The target is a Roadblock/LAMTOR2 domain-containing protein from Thermococcus.

Target sequence: MEPVIYPLTPEKVLSILDVIEDYGVISVDVDNAASILDDMLYSNAEKLQYARRILDNGNVDKAVLVVRDRGGVIVIKMENVVEIRVAIKDYSMLIEDFALNQG

Starting minibinder: MSLLERLDLRIKEALLAQIEALLREAAEEARNDPEFRRIVEIAEDRYYMYRAFSDIPVKEVERHLRLVRELLERIRARARQ

Predicted complex (target, then binder):
């Protein structure tokens, strides 16, 4: 059950997110670190637009791509308490296209 | 590496081990609850992020431990209804 972790620099994750829709966005979650139990029932497109606004107005602290057997999730921790999560379908193509390295 | 940095790393390692153990319990106890399964996965991903970076403040890792304890309590509370 151990996922494969690909650490992402802030510059790399911003580049990925500029083209993320090419990789099949499954879900988007925008939450803060203290309230992961909140339930946000908005469309993926609405959540992605909101996430892009947060990224435009803030700074990325840490980011990873987390790969499990059937999916990849980009997790972005902003310097404030906001966390952005983007689940994608075509994580293997993303890894190849951006030459990502395991951490 | 300074003495203080070495102590912080050891503290974080202990906190992360506790988080991992609680997440394992939460995943098992929520296996038939899709809503909580999603929340547990979010908490697991944050744990893996904290493992991947050595400069996460100890205070943030402690906060995540408390959050995972709360998550497990909520999973158990729903299982009782």
């Amino acid at each position: 059950m151990e996922p494969v972790i690909y650490p992402l620099t802030p510059e790399k994750v911003l580049s990925i997110l500029d083209v993320i829709e090419d990789y099949g966005v499954i879900s988007v979650d925008v939450d803060n670190a203290a309230s992961i139990l909140d339930d946000m029932l908005y469309s993926n497109a609405e959540k992605l637009q909101y996430a892009r606004r947060i990224l435009d107005n803030g700074n990325v602290d840490k980011a990873v791509l987390v790969v499990r057997d059937r999916g990849g999730v980009i997790v972005i921790k902003m310097e404030n308490v906001v966390e952005i999560r983007v689940a994608i379908k075509d994580y293997s193509m993303l890894i190849e296209d951006f030459a990502l390295n395991q951490g | 590496m300074s003495l203080l940095e070495r102590l912080d790393l050891r503290i974080k390692e202990a906190l992360l081990a506790q988080i991992e153990a609680l997440l394992r319990e939460a995943a098992e106890e929520a296996r038939n609850d899709p809503e909580f399964r999603r929340i547990v996965e979010i908490a697991e991903d944050r744990y893996y992020m904290y493992r991947a970076f050595s400069d996460i403040p100890v205070k943030e890792v402690e906060r995540h431990l408390r959050l995972v304890r709360e998550l497990l309590e909520r999973i158990r509370a729903r299982a009782r209804q």

Nothing here was measured in a lab: every structure and every effect on binding is a model's prediction.

## I42E, Y48E and E70R

What happens when the binder takes on I42E, Y48E and E70R together? Its Ile42 rests against the target's Arg85, Tyr48 lies over the target's Glu2, Pro3 and Ile5, and Glu70 makes no lasting contact.

The mutant scores far below the starting design, which remains the incumbent, the best design so far. The model cannot place the mutant reliably on the target. Trading packing side chains for charged ones is a plausible cause, though no substitution is isolated.

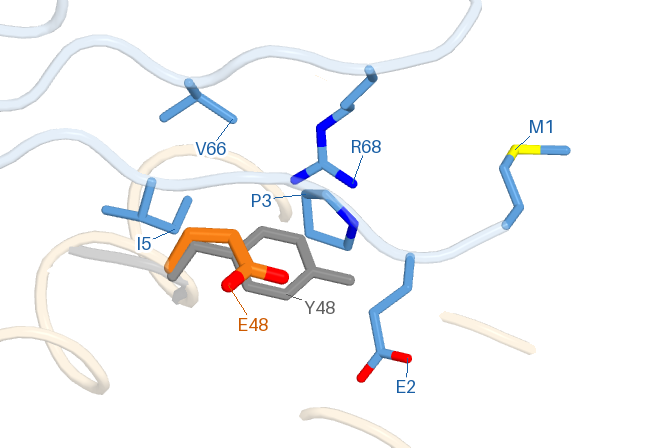
Y48E, with the old side chain in gray, the new one in orange, and target residues including Glu2, Pro3 and Ile5 in blue. Only one of the repeated predictions is pictured each time, with dashes for its possible hydrogen bonds; the text counts only contacts that most of the models share.

## R38V, E44D and R51T

How do R38V, E44D and R51T fare? On the binder's second helix, Arg38, Glu44 and Arg51 form salt bridges with the target's Asp29, Arg68 and Glu2, respectively.

They bring a large predicted loss, with no dependable binding pose. Valine and threonine carry no charge, and aspartate has less reach than glutamate, so any of these pairings could be suffering.

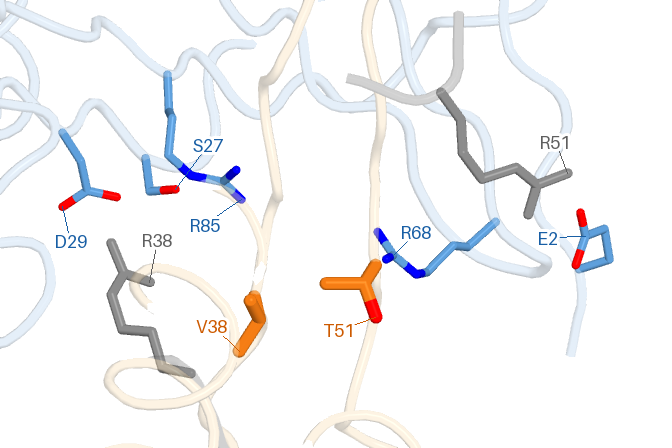
R51T and R38V, laid onto the incumbent's pose, near target residues including Glu2 and Asp29.

## I39S, F53N and L67Q

What do I39S, F53N and L67Q do? Binder Phe53, in the loop after the second helix, nestles against the target's Pro7, Lys62, Ala63 and Val64. Ile39 only grazes the target's Ile36, and Leu67 has no regular partner on the target.

This mutant falls far below the incumbent, and its placement is uncertain. Replacing a well-packed ring with a small polar amide is the likeliest explanation, although the other substitutions may contribute.

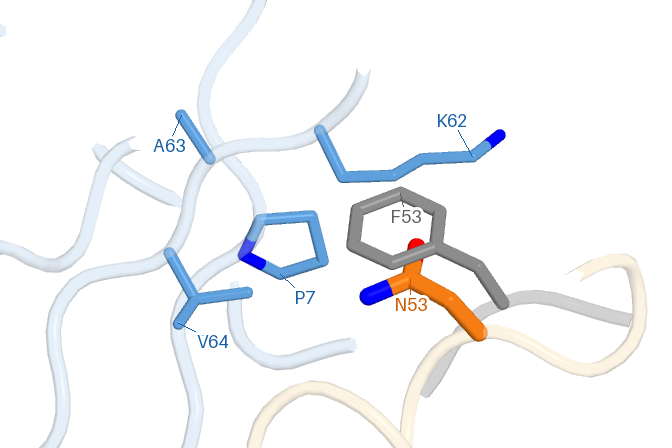
F53N beside the target's Pro7, Lys62, Ala63 and Val64.

## E20R

Does reversing a charge on the binder's first helix with E20R matter? Glu20 has no consistent contact with the target.

The mutant scores about level with the incumbent and is not kept. Arg20 does form a salt bridge with the target's Glu2, but a new contact need not improve a design.

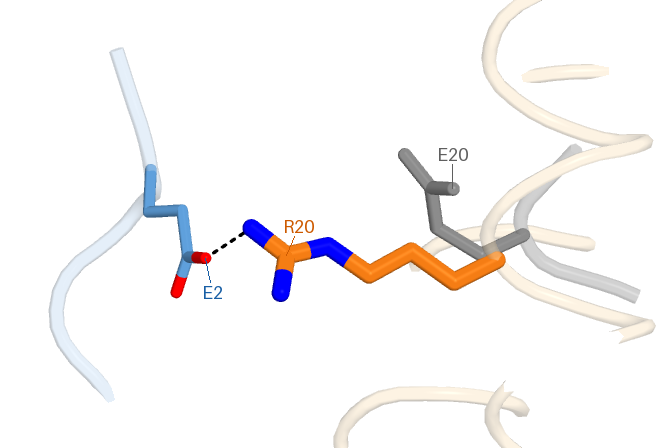
E20R and the target's Glu2.

## M49F

How does an aromatic ring do in place of methionine, as in M49F? Met49, on the binder's second helix, sits against the target's strands at Lys62, Ala63, Val64, Val75 and Lys77.

The predicted loss is large, and no convincing complex emerges. Both side chains are hydrophobic, so shape is the probable issue: methionine can bend to fit where a broad, rigid ring may not.

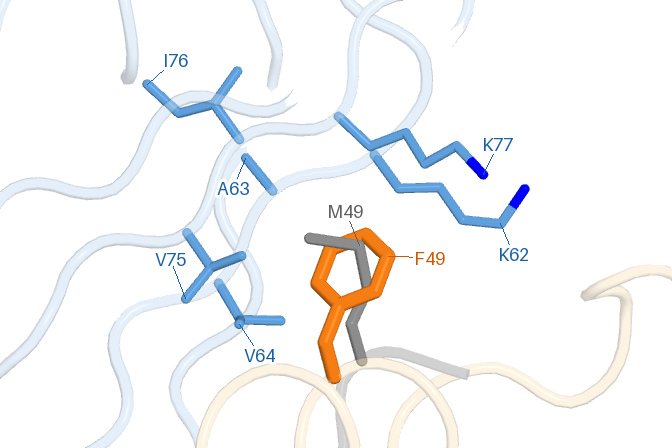
M49F among target residues including Lys62, Val64, Val75 and Lys77.

## I39R

What comes of I39R, at a binder position whose isoleucine just brushes the target's Ile36?

Predicted binding is essentially unchanged, and the starting design stays. Arg39 finds no stable partner on the target, which suggests that this position is peripheral.

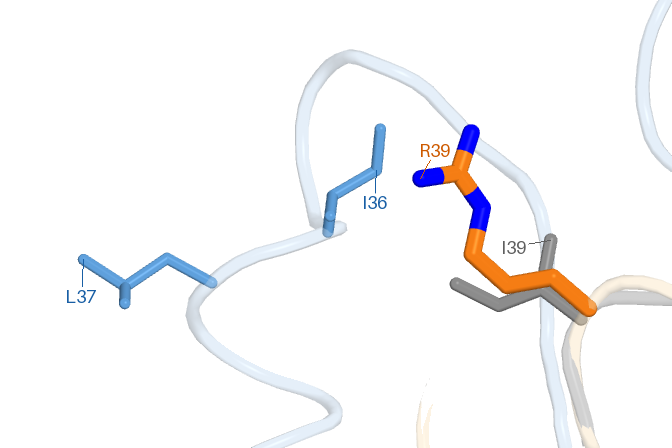
I39R near the target's Ile36 and Leu37.

## I39R and M49L

And if I39R comes with M49L? Binder Ile39 skims the target's Ile36, while Met49 contacts its Lys62, Ala63, Val64, Val75 and Lys77.

The pair gives a large predicted gain, and both substitutions pass into the new incumbent. Leu49 keeps methionine's neighbors apart from Ala63, Arg39 still has no lasting contact, and binder Arg46 gains a salt bridge with the target's Asp31.

Since I39R alone changes little, M49L probably deserves the credit. Leucine is compact and less flexible than methionine, and may sit more snugly among the valines and the nonpolar stems of the lysines.

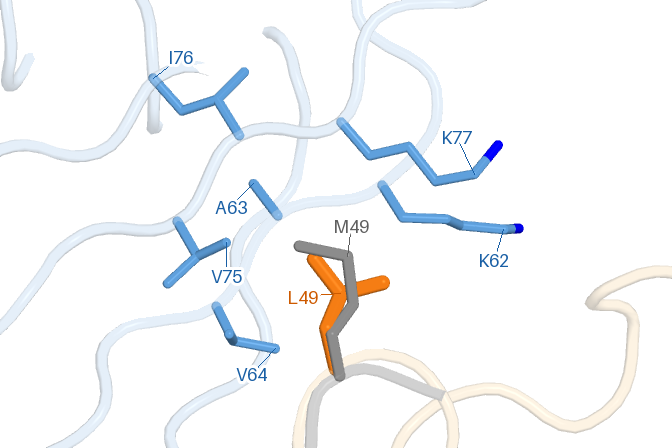
M49L with target residues including Lys62, Val64, Val75 and Lys77.

## D45E, Y48W and I56K

Where do D45E, Y48W and I56K lead? Binder Asp45 pairs with the target's Arg68 and Arg85 and touches its Val75. Tyr48 covers the target's Pro3 and Ile5, and Ile56 leans on the target's Lys62.

The mutant lands far below the incumbent, without a reliable pose. The bigger residues at 45 and 48 may crowd their sites, and Lys56 may repel the target's Lys62, but these effects cannot be separated.

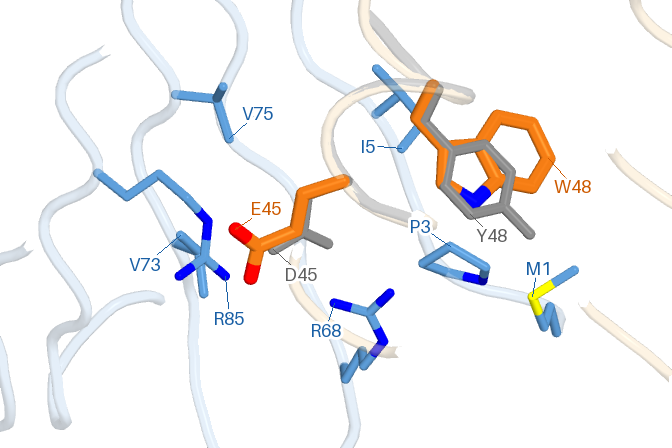
D45E and Y48W, overlaid on the incumbent's pose, with target residues including Pro3, Ile5, Arg68 and Arg85.

## E60A

What is the effect of E60A? Glu60 reaches from the binder's third helix to form a salt bridge with the target's Lys77.

The result is a large predicted loss. Ala60 makes no steady contact, binder Tyr50 no longer rests on Lys77, and binder Arg37 ends up near the like-charged Arg70 of the target. The glutamate may both balance Lys77 and hold it in place for packing.

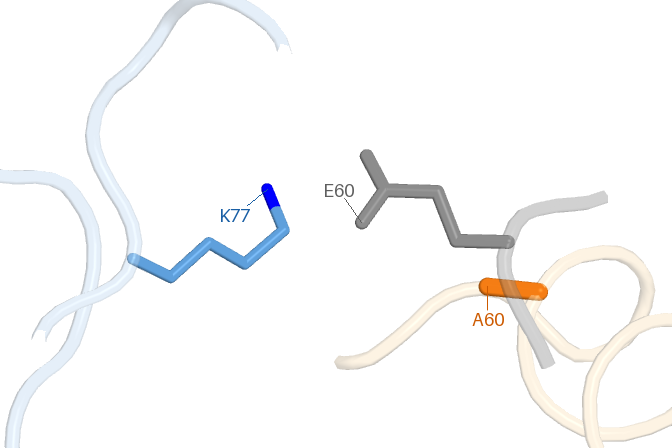
E60A and the target's Lys77.

## R46K, L49F and E60M

How does the binder respond to R46K, L49F and E60M? Arg46 pairs with the target's Asp31 and Glu83, Leu49 fits against the target's Lys62, Val64, Val75 and Lys77, and Glu60 bridges to that same Lys77.

It scores far below the incumbent. Lys46 and Phe49 keep their predecessors' partners, while Met60 gives up the salt bridge and touches the target's Val81. Among other shifts, binder Tyr48 and Tyr50 lose their packing on the target's Ile5 and Lys77. The missing charge and the bulky ring are both reasonable suspects.

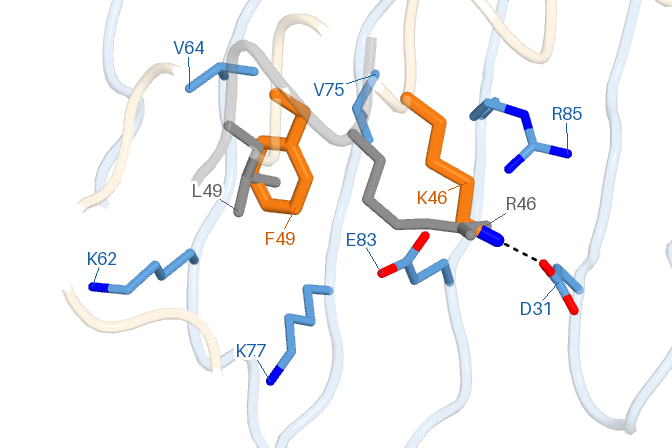
L49F and R46K with target residues including Asp31, Val64, Val75 and Glu83.

## F53L and E60R

What about F53L with E60R? Binder Phe53 occupies the patch formed by the target's Pro7, Lys62, Ala63 and Val64, and Glu60 pairs with the target's Lys77.

A large predicted loss follows, and the model settles on no clear pose. Arginine would put a positive charge beside Lys77, and leucine may cover the patch less fully than a ring. Either could be responsible.

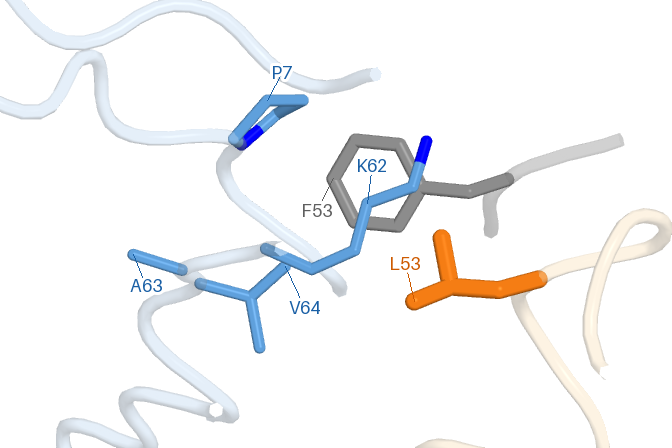
F53L against the target's Pro7, Lys62, Ala63 and Val64.

## L49F

What does L49F do by itself? The binder's leucine touches the target's Lys62, Val64, Val75 and Lys77.

This substitution puts the mutant far below the incumbent, with no trustworthy placement. Phenylalanine now trails both methionine and leucine, supporting the idea that this site suits an aliphatic chain better than a ring.

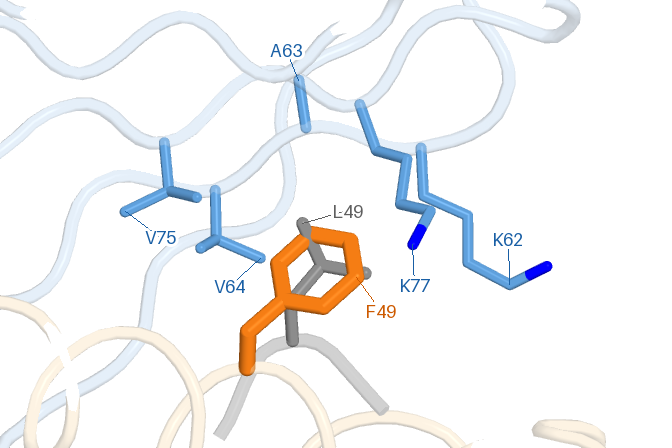
L49F amid the target's Lys62, Ala63, Val64, Val75 and Lys77.

## F53E

How does a negative charge fare in the binder's loop, through F53E? Phe53 contacts the target's positively charged Lys62, along with its Pro7, Ala63 and Val64.

The model predicts a large loss and cannot dock the mutant with confidence. Despite the lysine, this patch is mostly nonpolar, so glutamate probably sacrifices packing that charge attraction cannot replace.

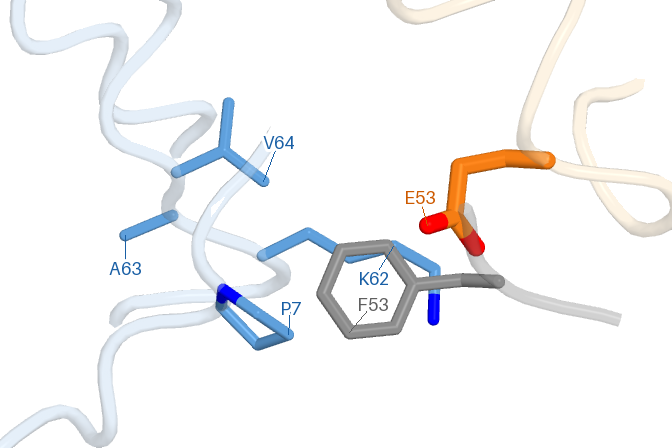
F53E next to the target's Pro7, Lys62, Ala63 and Val64.

## E41M and F53D

What follows from combining E41M and F53D? Binder Glu41 has a salt bridge with the target's Arg70, and Phe53 lies on the target's Pro7 and Lys62 through Val64.

The combination scores far below the incumbent, and its pose is unresolved. Given the result for F53E, aspartate at 53 could well be enough to explain this, leaving the cost of E41M unknown.

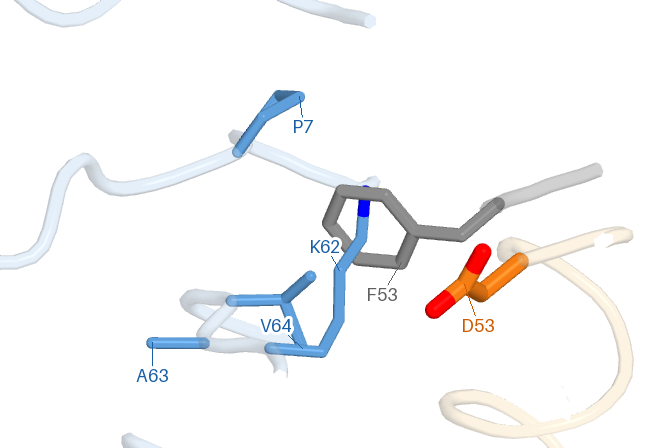
F53D with the target's Pro7, Lys62, Ala63 and Val64.

## R38K and E44D

Do R38K and E44D, which both preserve charge, make a difference? Binder Arg38 pairs with the target's Asp29, and Glu44 with the target's Arg68.

They cause a large predicted loss, leaving no well-defined complex. Salt bridges depend on reach and geometry as well as charge, which may be the problem here. E44D also appears in the poorly scoring mutant with R38V and R51T, but is never tested alone.

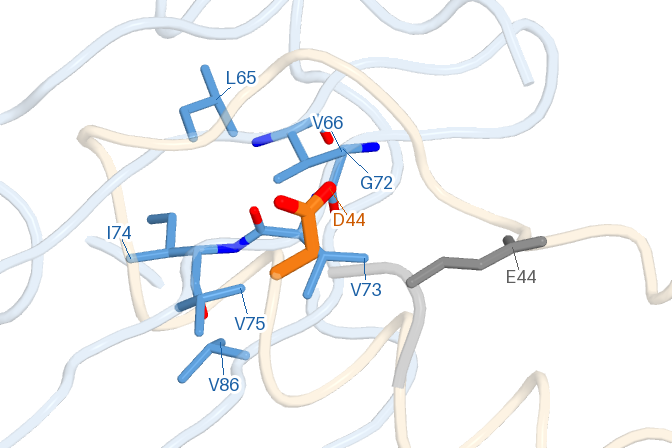
E44D, laid onto the incumbent's pose, with target residues including Val66, Val73 and Val75.

## D45W

What if D45W swaps a small acid for a large aromatic? Binder Asp45 bridges the target's Arg68 and Arg85 and touches its Val75.

The mutant scores below the incumbent. Trp45 spreads over the target's Val66, Val73, Val75 and Arg85, but the aspartate's salt bridges are gone. Binder Arg46 also loses the target's Asp31 and sits close to its positive Arg85. The added packing apparently does not repay the electrostatic cost.

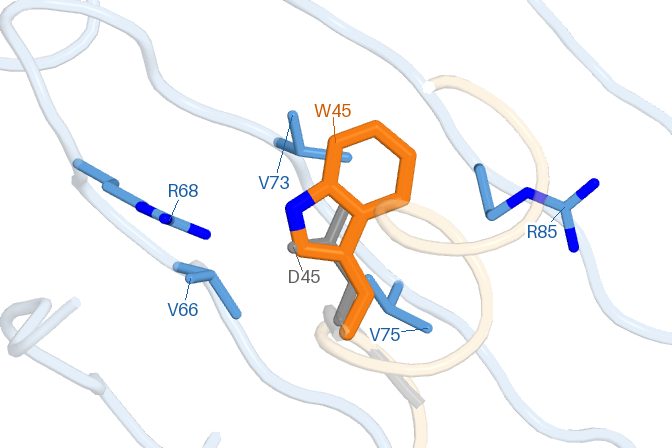
D45W among the target's Val66, Arg68, Val73, Val75 and Arg85.

## E20R with Arg39 and Leu49 in place

How does E20R behave in the current incumbent? Binder Glu20 still has no regular contact with the target.

This time there is a predicted gain, and the mutant becomes the incumbent. Arg20 forms a salt bridge with the target's Glu2, and binder Tyr48 adds a hydrogen bond to the same residue. The bridge brings no benefit in the starting design, so the difference may lie in that hydrogen bond or in how the binder sits with Leu49.

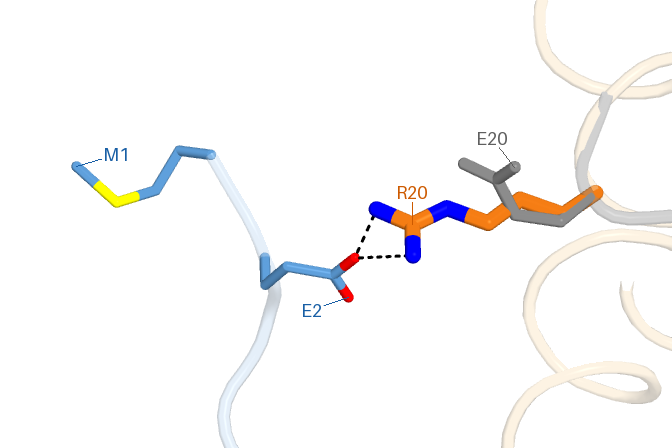
E20R beside the target's Met1 and Glu2.

## L4R, E29I and R38Y

What do L4R, E29I and R38Y add up to? Leu4 and Glu29, on the binder's first helix, make no lasting target contact, while Arg38 forms a salt bridge with the target's Asp29.

The mutant scores above the incumbent and replaces it. Tyr38 hydrogen bonds to the target's Asp29, and binder Glu41 gains a salt bridge with the target's Arg68. Arg4 and Ile29 remain without steady partners on the target. R38Y is the most direct candidate for the predicted gain, but the others could act through the binder's fold.

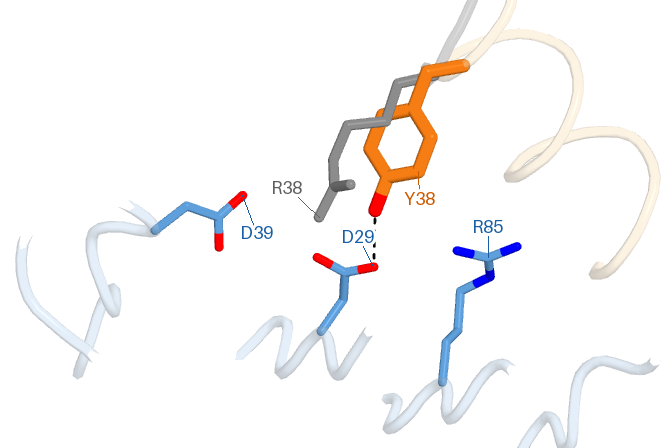
R38Y with the target's Asp29, Asp39 and Arg85.

## What this target wants from a binder

The best design overall carries L4R, E20R, E29I, R38Y, I39R and M49L. It scores far above the start, and its interface is predicted with confidence.

Final sequence: MSLRERLDLRIKEALLAQIRALLREAAEIARNDPEFRYRVEIAEDRYYLYRAFSDIPVKEVERHLRLVRELLERIRARARQ

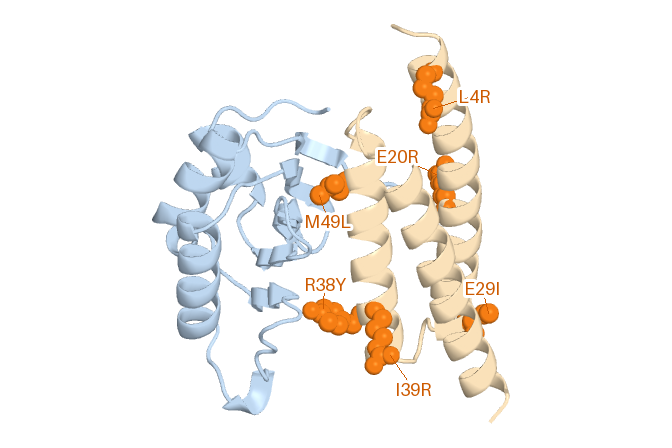
The final complex, with the target in pale blue, the binder in pale orange, and side chains that differ from the start as orange spheres.

The predictions favor a helix and adjoining loop that lay well-fitted hydrophobic side chains on the target's strands. Binder position 49 does best with leucine, against the target's Val64 and Val75, and position 53 with phenylalanine, beside the target's Pro7 and Ala63. Binder Ile42, Tyr48, Tyr50 and Ile56 extend the packing, though none is tested alone.

Around that core, the predictions favor complementary charges. The clearest cases are binder Glu60 for the target's Lys77, and binder Asp45 for the target's Arg68 and Arg85. The best design also sets Glu41 and Glu44 against the target's Arg68, Asp55 against its Lys62, and Arg46 against its Glu83. The target's Glu2 is met by Arg51 and Arg20, though the benefit of Arg20 depends on the rest of the binder. Position 38 can engage the target's Asp29 with either arginine or tyrosine.

The predictions argue against phenylalanine at 49, an acid at 53, and giving up the negative charge at 45 or 60. Even swaps that preserve charge deserve caution, since R38K with E44D brings a large predicted loss.